Designing a minibinder against a Bacillota C_GCAxxG_C_C family protein

The site on this target posed a problem of mixed chemistry. Its helices and loops set small hydrophobic side chains among glutamates and lysines, so a binder had to cover nonpolar surface while accommodating charges of both signs.

Target sequence: MTYGEKARELKDTLNCGQSVVVALDELTGLDESTAKALSTGLGGGLRCGEACGAYCGAVLALGLTVGKDGMGKPGGPVAEAVKAFSDEFKEKFGAIRCEDLLGKSGGDHSVCYDFCAWCADKAAEVIGK

Starting binder, 87 residues: GRELRRVLREARRIAKELPRRIRRMVLEIIRNAERDLREYERTGDEGYLDYTGARINIIVFLAKEHGDPKHNKTLRRMKKEARKYMQ

Structure prediction before any mutation:
């Protein structure tokens, strides 16, 4: 089962952000309870139609992995990772705002499963295991 | 080390074949990774190897998304080499 397949399955019972963050738990080291709590506010585009919850969940996972720091380092690679991920999400789906993404789909909410799957798979690729 | 510098040289070769926008981004990431390796060599701080490896993963991601699939075996090798140095 790929991370994207796991996120798609989790979407049946969790919101978009939770689905992505929980799908990536083995990479981030979060326990499931913490992952759900951390991400529960991300659904419905931050509850107000703004940034896609799946996209935001992936950004959190990137921070927890790529964003780990050691003493004395210059700025870490998180900004580059998030920018690359964000640019590819926008290229693939045309927007970041939940409201805009749903507008492009004609109101078809099943596309949120696709966002979850893509975000989990591509975040895992950026993390590199 | 020397292995990661070899990976970054290979990344530069692959980057030349990428579309201009992606090539510029990848080249900047490569420069940042080279800086990290110099800091590792200067300080001994292994955290800079984590940064180098993470940047190589980003480079590989972009090259797979935008590049010629003929490089995919090389890209997998580059990611595997980088992983040896990540904590």
């Amino acid at each position: 089962m790929t991370y994207g397949e796991k996120a798609r399955e989790l979407k049946d019972t969790l919101n978009c952000g939770q689905s992505v963050v929980v799908a990536l738990d083995e990479l981030t080291g979060l326990d499931e309870s913490t992952a759900k709590a951390l991400s529960t506010g991300l659904g419905g585009g931050l509850r107000c139609g703004e940034a896609c919850g799946a996209y935001c969940g992936a950004v959190l996972a990137l921070g927890l992995t790529v964003g780990k720091d050691g003493m004395g380092k210059p700025g870490g690679p998180v900004a580059e990772a998030v920018k690359a991920f964000s640019d590819e999400f926008k290229e693939k789906f045309g927007a970041i705002r939940c409201e805009d993404l749903l507008g492009k789909s004609g109101g078809d909410h099943s596309v949120c499963y696709d966002f979850c799957a893509w975000c989990a798979d591509k975040a895992a690729e950026v993390i590199g295991k | 080390g020397r292995e990661l510098r070899r990976v970054l040289r290979e990344a530069r070769r692959i980057a030349k074949e990428l579309p201009r926008r992606i090539r510029r981004m990848v080249l900047e990431i490569i420069r940042n990774a080279e800086r990290d390796l110099r800091e590792y060599e200067r300080t001994g701080d292994e955290g800079y190897l984590d940064y180098t490896g993470a940047r190589i993963n980003i480079i590989v991601f972009l090259a797979k998304e935008h590049g010629d699939p003929k490089h995919n075996k090389t890209l997998r090798r580059m990611k595997k080499e980088a992983r040896k140095y990540m904590q």

Nothing was measured in a laboratory, and every structure and outcome here was computed. The starting binder met the target mainly through helix 3, with support from helix 2. Each round was compared with the parent, meaning the best design so far. Swaps always name binder residues, and their contact partners belong to the target.

Round 1 made N32H and D36V in helix 2, where N32 hydrogen-bonded to target E80 and D36 had no steady partner. Predicted affinity fell sharply. The variant could not be placed with confidence, and losing the bond to E80 may have contributed.

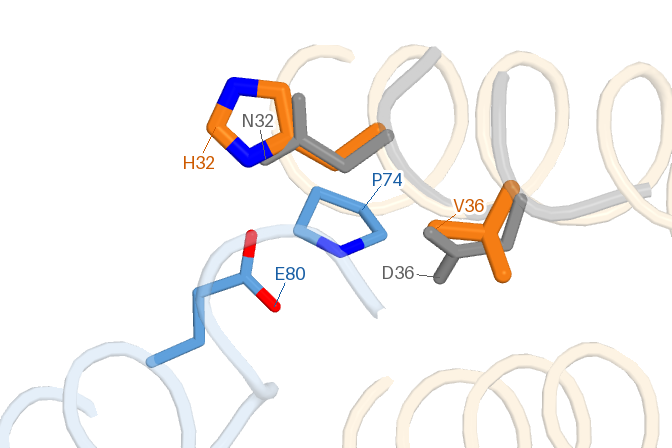
N32H and D36V on the parent's pose near target P74 and E80, with old side chains gray, new ones orange and target residues blue. Each close-up shows one of several predicted models, with close polar atoms joined by dashes; the discussion ignores those that don't recur across predictions.

Round 2 combined I22F, Y51E, H66Y and K79S. I22 had grazed target E88, Y51 bonded to D69 and lay against P77, H66 bonded to E88, and K79 touched G128. The swaps rendered the binder far less potent in the prediction. No reliable complex emerged, leaving the cause unresolved.

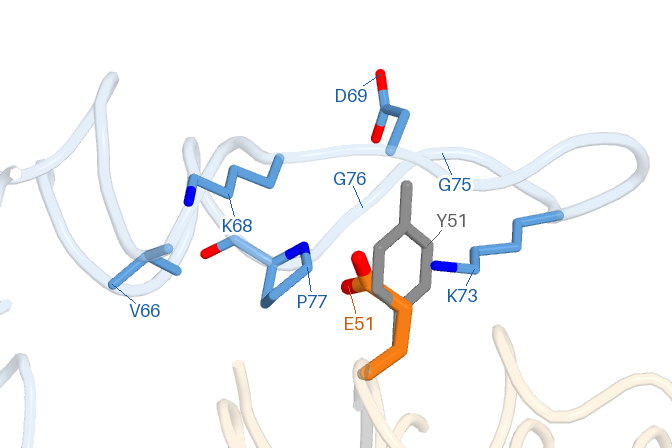
Y51E on the parent's pose near target K68, D69 and P77.

Round 3 tried D45E, Y48D, D50R and L62F. Only L62 had a steady contact, against target A84. Predicted affinity was greatly reduced, with no dependable pose. Phenylalanine may have crowded A84, though the charge changes could also have mattered.

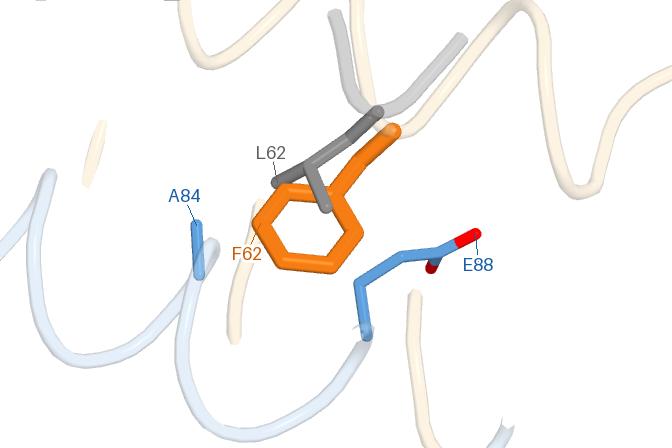
L62F beside target A84 and E88.

Round 4 paired R35Q with L62Q, replacing a faint touch on target G75 and the packing against A84. The predicted outcome was no real change in binding, and the parent stayed. Q35 had no steady partner, while Q62 still rested on A84, suggesting that a polar side chain of roughly leucine's size could serve there.

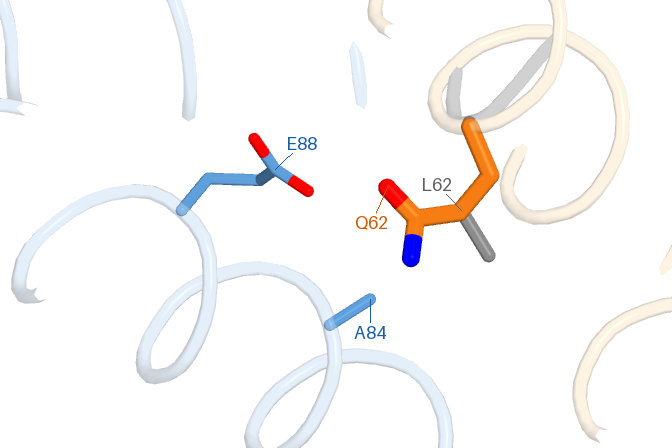
L62Q beside target A84 and E88.

Round 5 made I29K, D45Y, Y51N and A54F. I29 had lain against target E80, D45 was free, Y51 met D69 and P77, and A54 brushed V66 and P77. The computed verdict was strongly unfavorable. With no convincing placement, crowding by F54 was only one possible explanation.

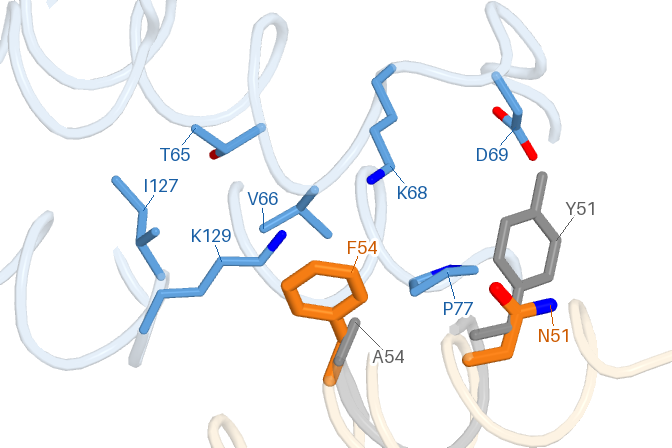
Y51N and A54F near target V66, D69 and P77.

Round 6 introduced G47D and Y51D in helix 3. G47 had no steady partner, and Y51 held its contacts with target D69 and P77. Predicted affinity increased, and both swaps were carried forward. D51 kept the P77 contact without the hydrogen bond, while D47 sat near the like-charged D69. Those contacts did not explain the gain, although added negative charge may have suited nearby target K68 and K73.

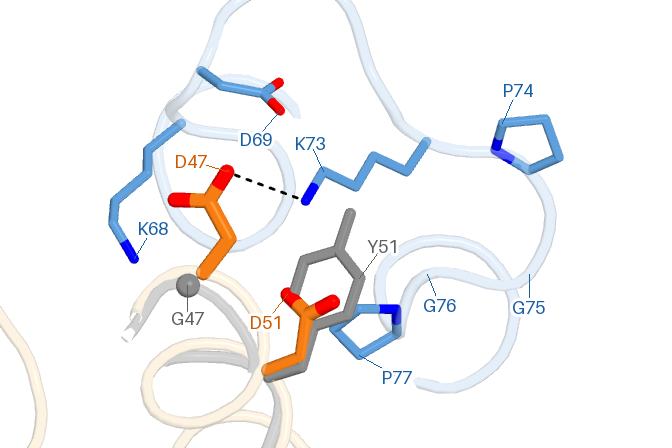
G47D and Y51D near target K68, D69, K73 and P77.

Round 7 combined N32T, D45Q, D51N and E65D. In the new parent, N32 bonded to target E80, D45 paired with K73, and D51 touched P77. E65 formed a salt bridge with K122 but lay near the acidic E88 and E125. The variant was predicted to be much less potent and had no trustworthy pose. Neutralizing two aspartates facing the lysine-bearing loop may have played a part.

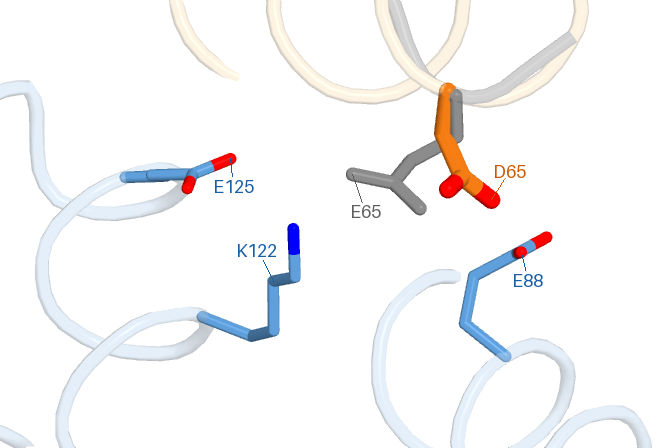
E65D on the parent's pose near target E88, K122 and E125.

Round 8 made M25Q, A54V, E65R and M86R. M25 had skimmed target K83 and D87, A54 rested on P77, E65 sat among E88, K122 and E125, and M86 had no steady partner. Predicted affinity improved, and this variant became the parent.

Q25 remained peripheral, while V54 reached both target V66 and P77. R65 lay against E88, giving up the K122 salt bridge but removing the repulsion between acids. R86 bonded to the backbone of target T65 and I127 and leaned on K129. Elsewhere, binder N57 gained a bond to the V126 backbone and F61 reached E125. Fuller packing, better charge matching and new hydrogen bonds could all have helped, and no swap was isolated.

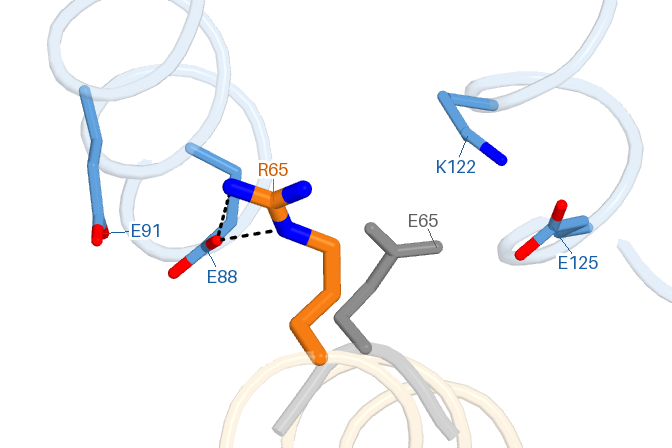
E65R near target E88, E91, K122 and E125.

Round 9 tried D47Y, V54Y, N57H and H66R. D47 had touched target K68, V54 covered V66 and P77, N57 bonded to the V126 and I127 backbone, and H66 bonded to E88. The outcome was a loss of predicted binding. Y47 reached K73, Y54 bonded to the target T65 backbone, and R66 formed salt bridges with E88 and E91. However, H57 lost V126, and binder K79 lost its bond to E125. The new contacts apparently did not repay the disturbance at the target's C-terminal end.

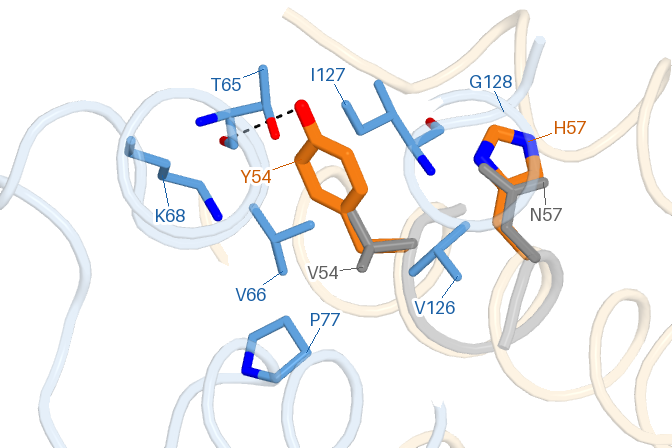
V54Y and N57H near target T65, V66, P77, V126 and I127.

Round 10 paired N57T with I58F, changing that backbone-bonding asparagine and the isoleucine against target E80 and A81. The computed verdict was heavily unfavorable. The binder adopted a different pose, with T57 against target D12 and F58 unpartnered. Threonine may have been too short for the backbone bonds, or phenylalanine too bulky for the surface at A81.

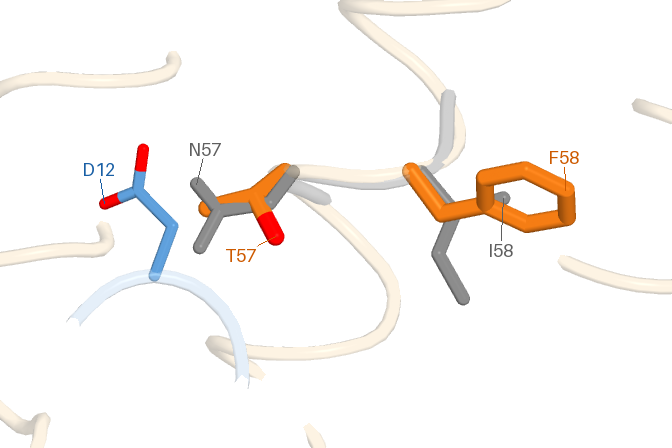
N57T and I58F with target D12, the parent overlaid on the variant's pose.

Round 11 made D51E and L62A. D51 now formed a salt bridge with target K68 and touched P77, while L62 covered A84 and E88. Predicted affinity dropped steeply. E51 kept P77 but traded K68 for M71, A62 lost steady contact, and binder V54 slipped off V66. Keeping the charge at 51 did not preserve its salt bridge, and alanine was probably too short at 62.

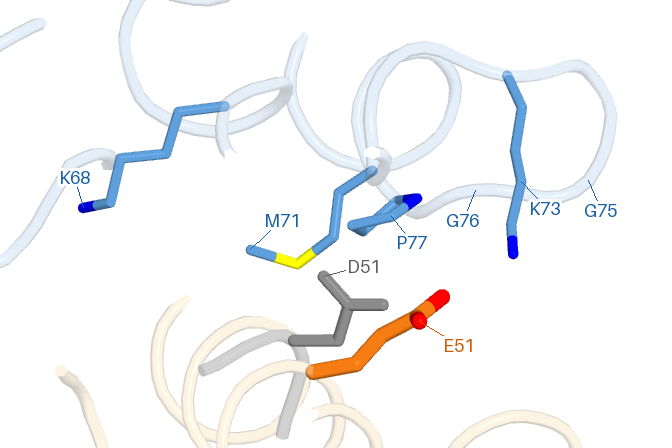
D51E near target K68, M71 and P77.

Round 12 combined R21K, N32Q, R55Q and F61I. R21 had grazed target D87 and E91, and N32 bonded to E80. R55 engaged G75, P77 and E80, while F61 nestled among A84, F85, E88, K122, E125 and V126. The swaps left the binder less potent in the prediction. Its pose changed, with I61 just brushing target T13 and the other three unpartnered, plausibly because two central anchors went together.

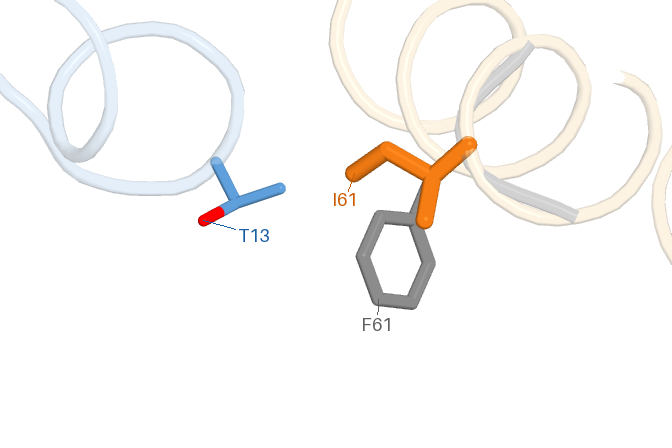
F61I with target T13, the parent overlaid on the variant's pose.

Round 13 tried R21L, R35Q, D51F and R86E. R21 was peripheral, R35 now bonded to the target G75 backbone, D51 paired with K68, and R86 bonded to the T65 and I127 backbone. Predicted affinity was sharply reduced. L21 and Q35 had no steady partners, and F51 lay against K73, G76 and P77 without a salt bridge. E86 only skimmed I127 and K129, probably because glutamate cannot donate hydrogen bonds to backbone carbonyls as arginine does.

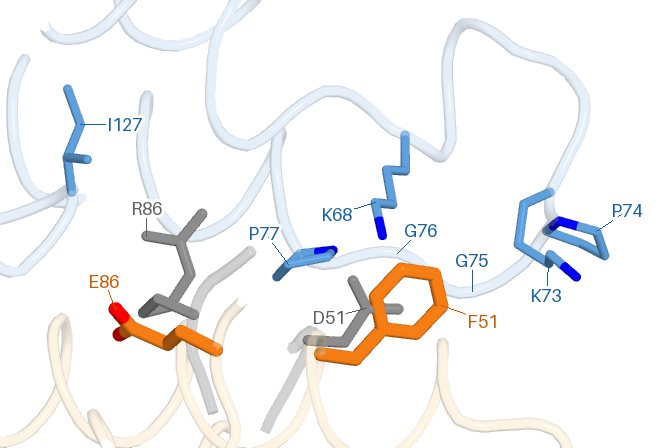
D51F and R86E near target K68, K73, P77 and I127.

Round 14 made Q25F, Y48E, R65N and K79W. Q25 had brushed target K83, A84 and D87, Y48 lay against K73, R65 against E88, and K79 bonded to the E125 backbone. The outcome was a large loss of predicted binding. The pose was too uncertain to implicate any one swap.

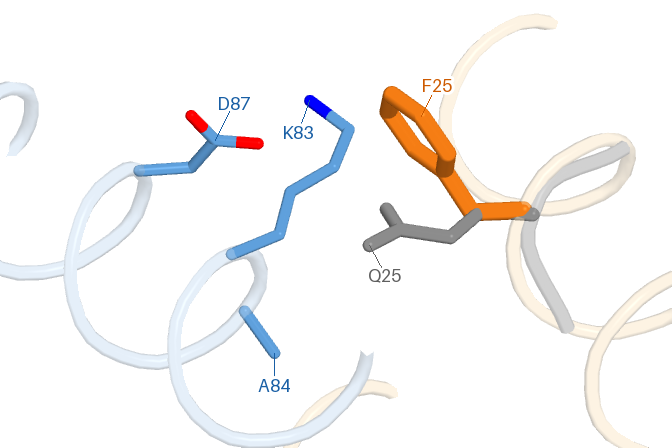
Q25F on the parent's pose near target K83, A84 and D87.

Round 15 paired F61N with R83Y. F61 had filled the patch between target A84 and V126, and binder R83 rested on K129. The computed verdict was markedly unfavorable, with no credible placement. A small polar amide probably could not replace the ring's broad packing, though R83Y may have shared the cost.

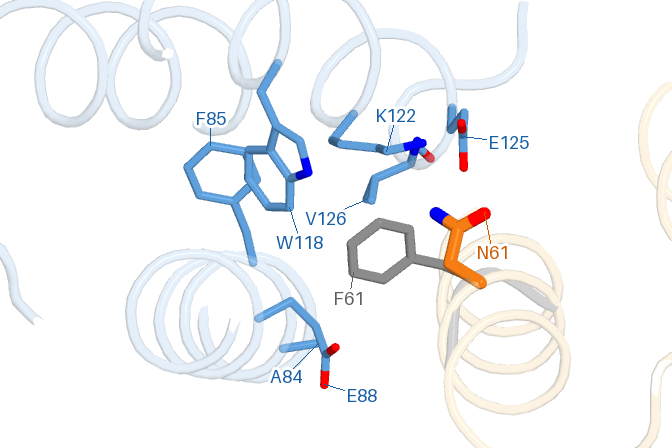
F61N on the parent's pose near target A84, F85, E88, K122 and V126.

Round 16 made R35Y and D50N, where R35 bonded to the target G75 backbone and D50 formed a salt bridge with K68. Predicted affinity decreased. Neither replacement found a steady partner, and binder K64 lost its salt bridge with E125. These polar contacts at the rim therefore seemed collectively useful.

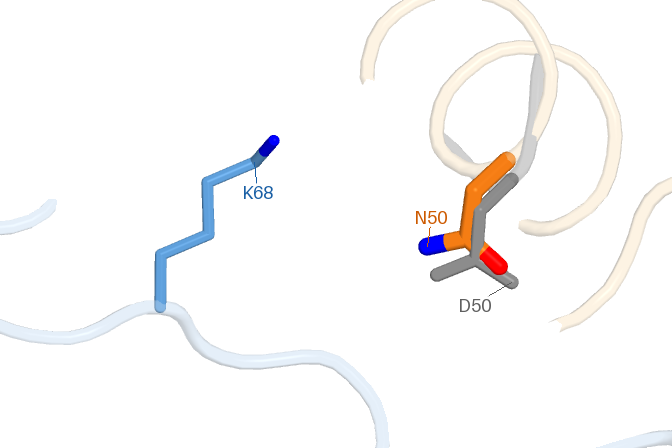
D50N beside target K68.

Round 17 combined D50R, R55N, R65K and K79P. The old residues had engaged target K68, the G75 to E80 stretch, E88 and E125, respectively. The binder was predicted to be far less potent, and no firm pose emerged. Arginine facing K68, the loss of R55 and a proline in helix 4 were all plausible liabilities.

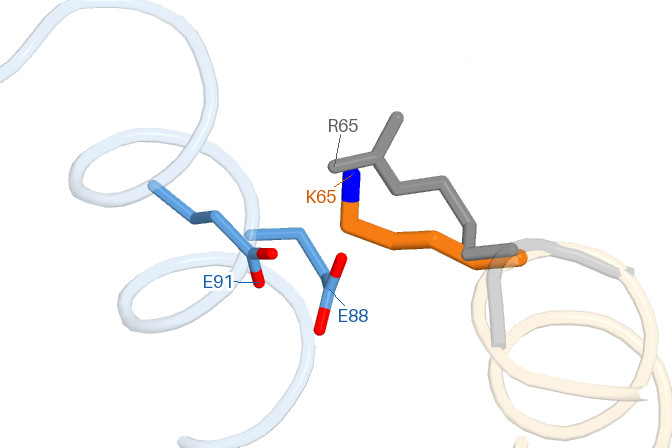
R65K on the parent's pose near target E88 and E91.

Round 18 tried Y48H, V54M, R55H and Q87E. Y48 had touched target K73, V54 covered V66 and P77, R55 bridged G75 and E80, and Q87 made a backbone bond to K129. Predicted affinity was greatly reduced, without a dependable complex. Histidine lacks arginine's reach and steady charge, which may have mattered at 55.

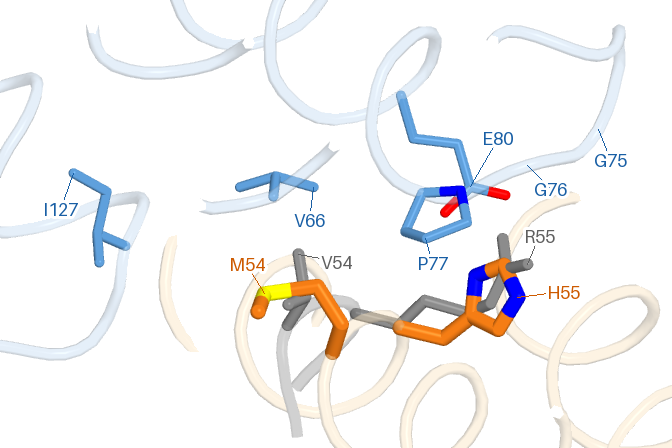
R55H and V54M near target V66, G75, P77 and E80.

Round 19 made I29W, D51E, L62F and R83Q. I29 had rested on target E80, D51 paired with K68, L62 covered A84 and E88, and R83 touched K129. The outcome was a severe loss of predicted binding. The variant could not be placed reliably, perhaps because two large rings crowded the target helix.

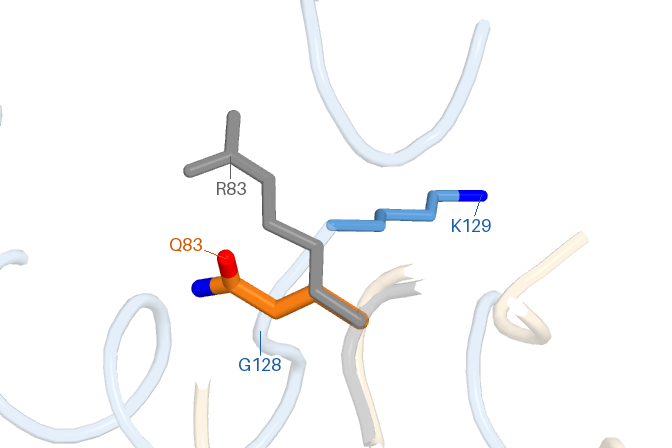
R83Q on the parent's pose near target G128 and K129.

The best design overall came from round 8 and carried M25Q, G47D, Y51D, A54V, E65R and M86R. Its interface was modelled with confidence, and it was predicted to bind far better than the start.

Final binder: GRELRRVLREARRIAKELPRRIRRQVLEIIRNAERDLREYERTGDEDYLDDTGVRINIIVFLAKRHGDPKHNKTLRRMKKEARKYRQ

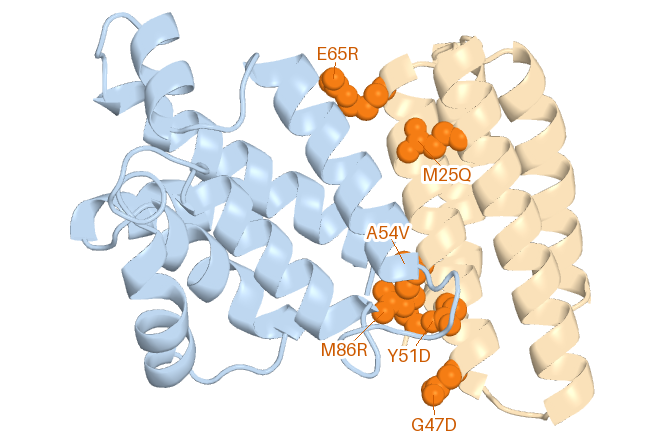
The whole final complex, with the target pale blue, the binder pale orange and side chains that differ from the start as orange spheres.

The predictions favored a closely fitted core on binder helix 3, with valine at 54 over target V66 and P77, isoleucine at 58 over E80 and A81, and phenylalanine at 61 between A84 and V126. Position 62 accepted leucine or, in the starting background, glutamine. Around that core they favored aspartates at 47, 50 and 51 facing target K68, R55 and N32 toward E80, and R65 and H66 toward E88. Exposed target backbone was served by hydrogen-bond donors, with R35 and R55 at G75, N57 at V126 and I127, and R86 at T65 and I127.

The predictions disfavored variants that put aromatic rings at 54, 58 or 62, shrank 61 or 62, replaced N57, R55 or R86, or altered the aspartates facing K68. Because every round changed several residues, these preferences were inferred from combinations, and none was established for a single swap.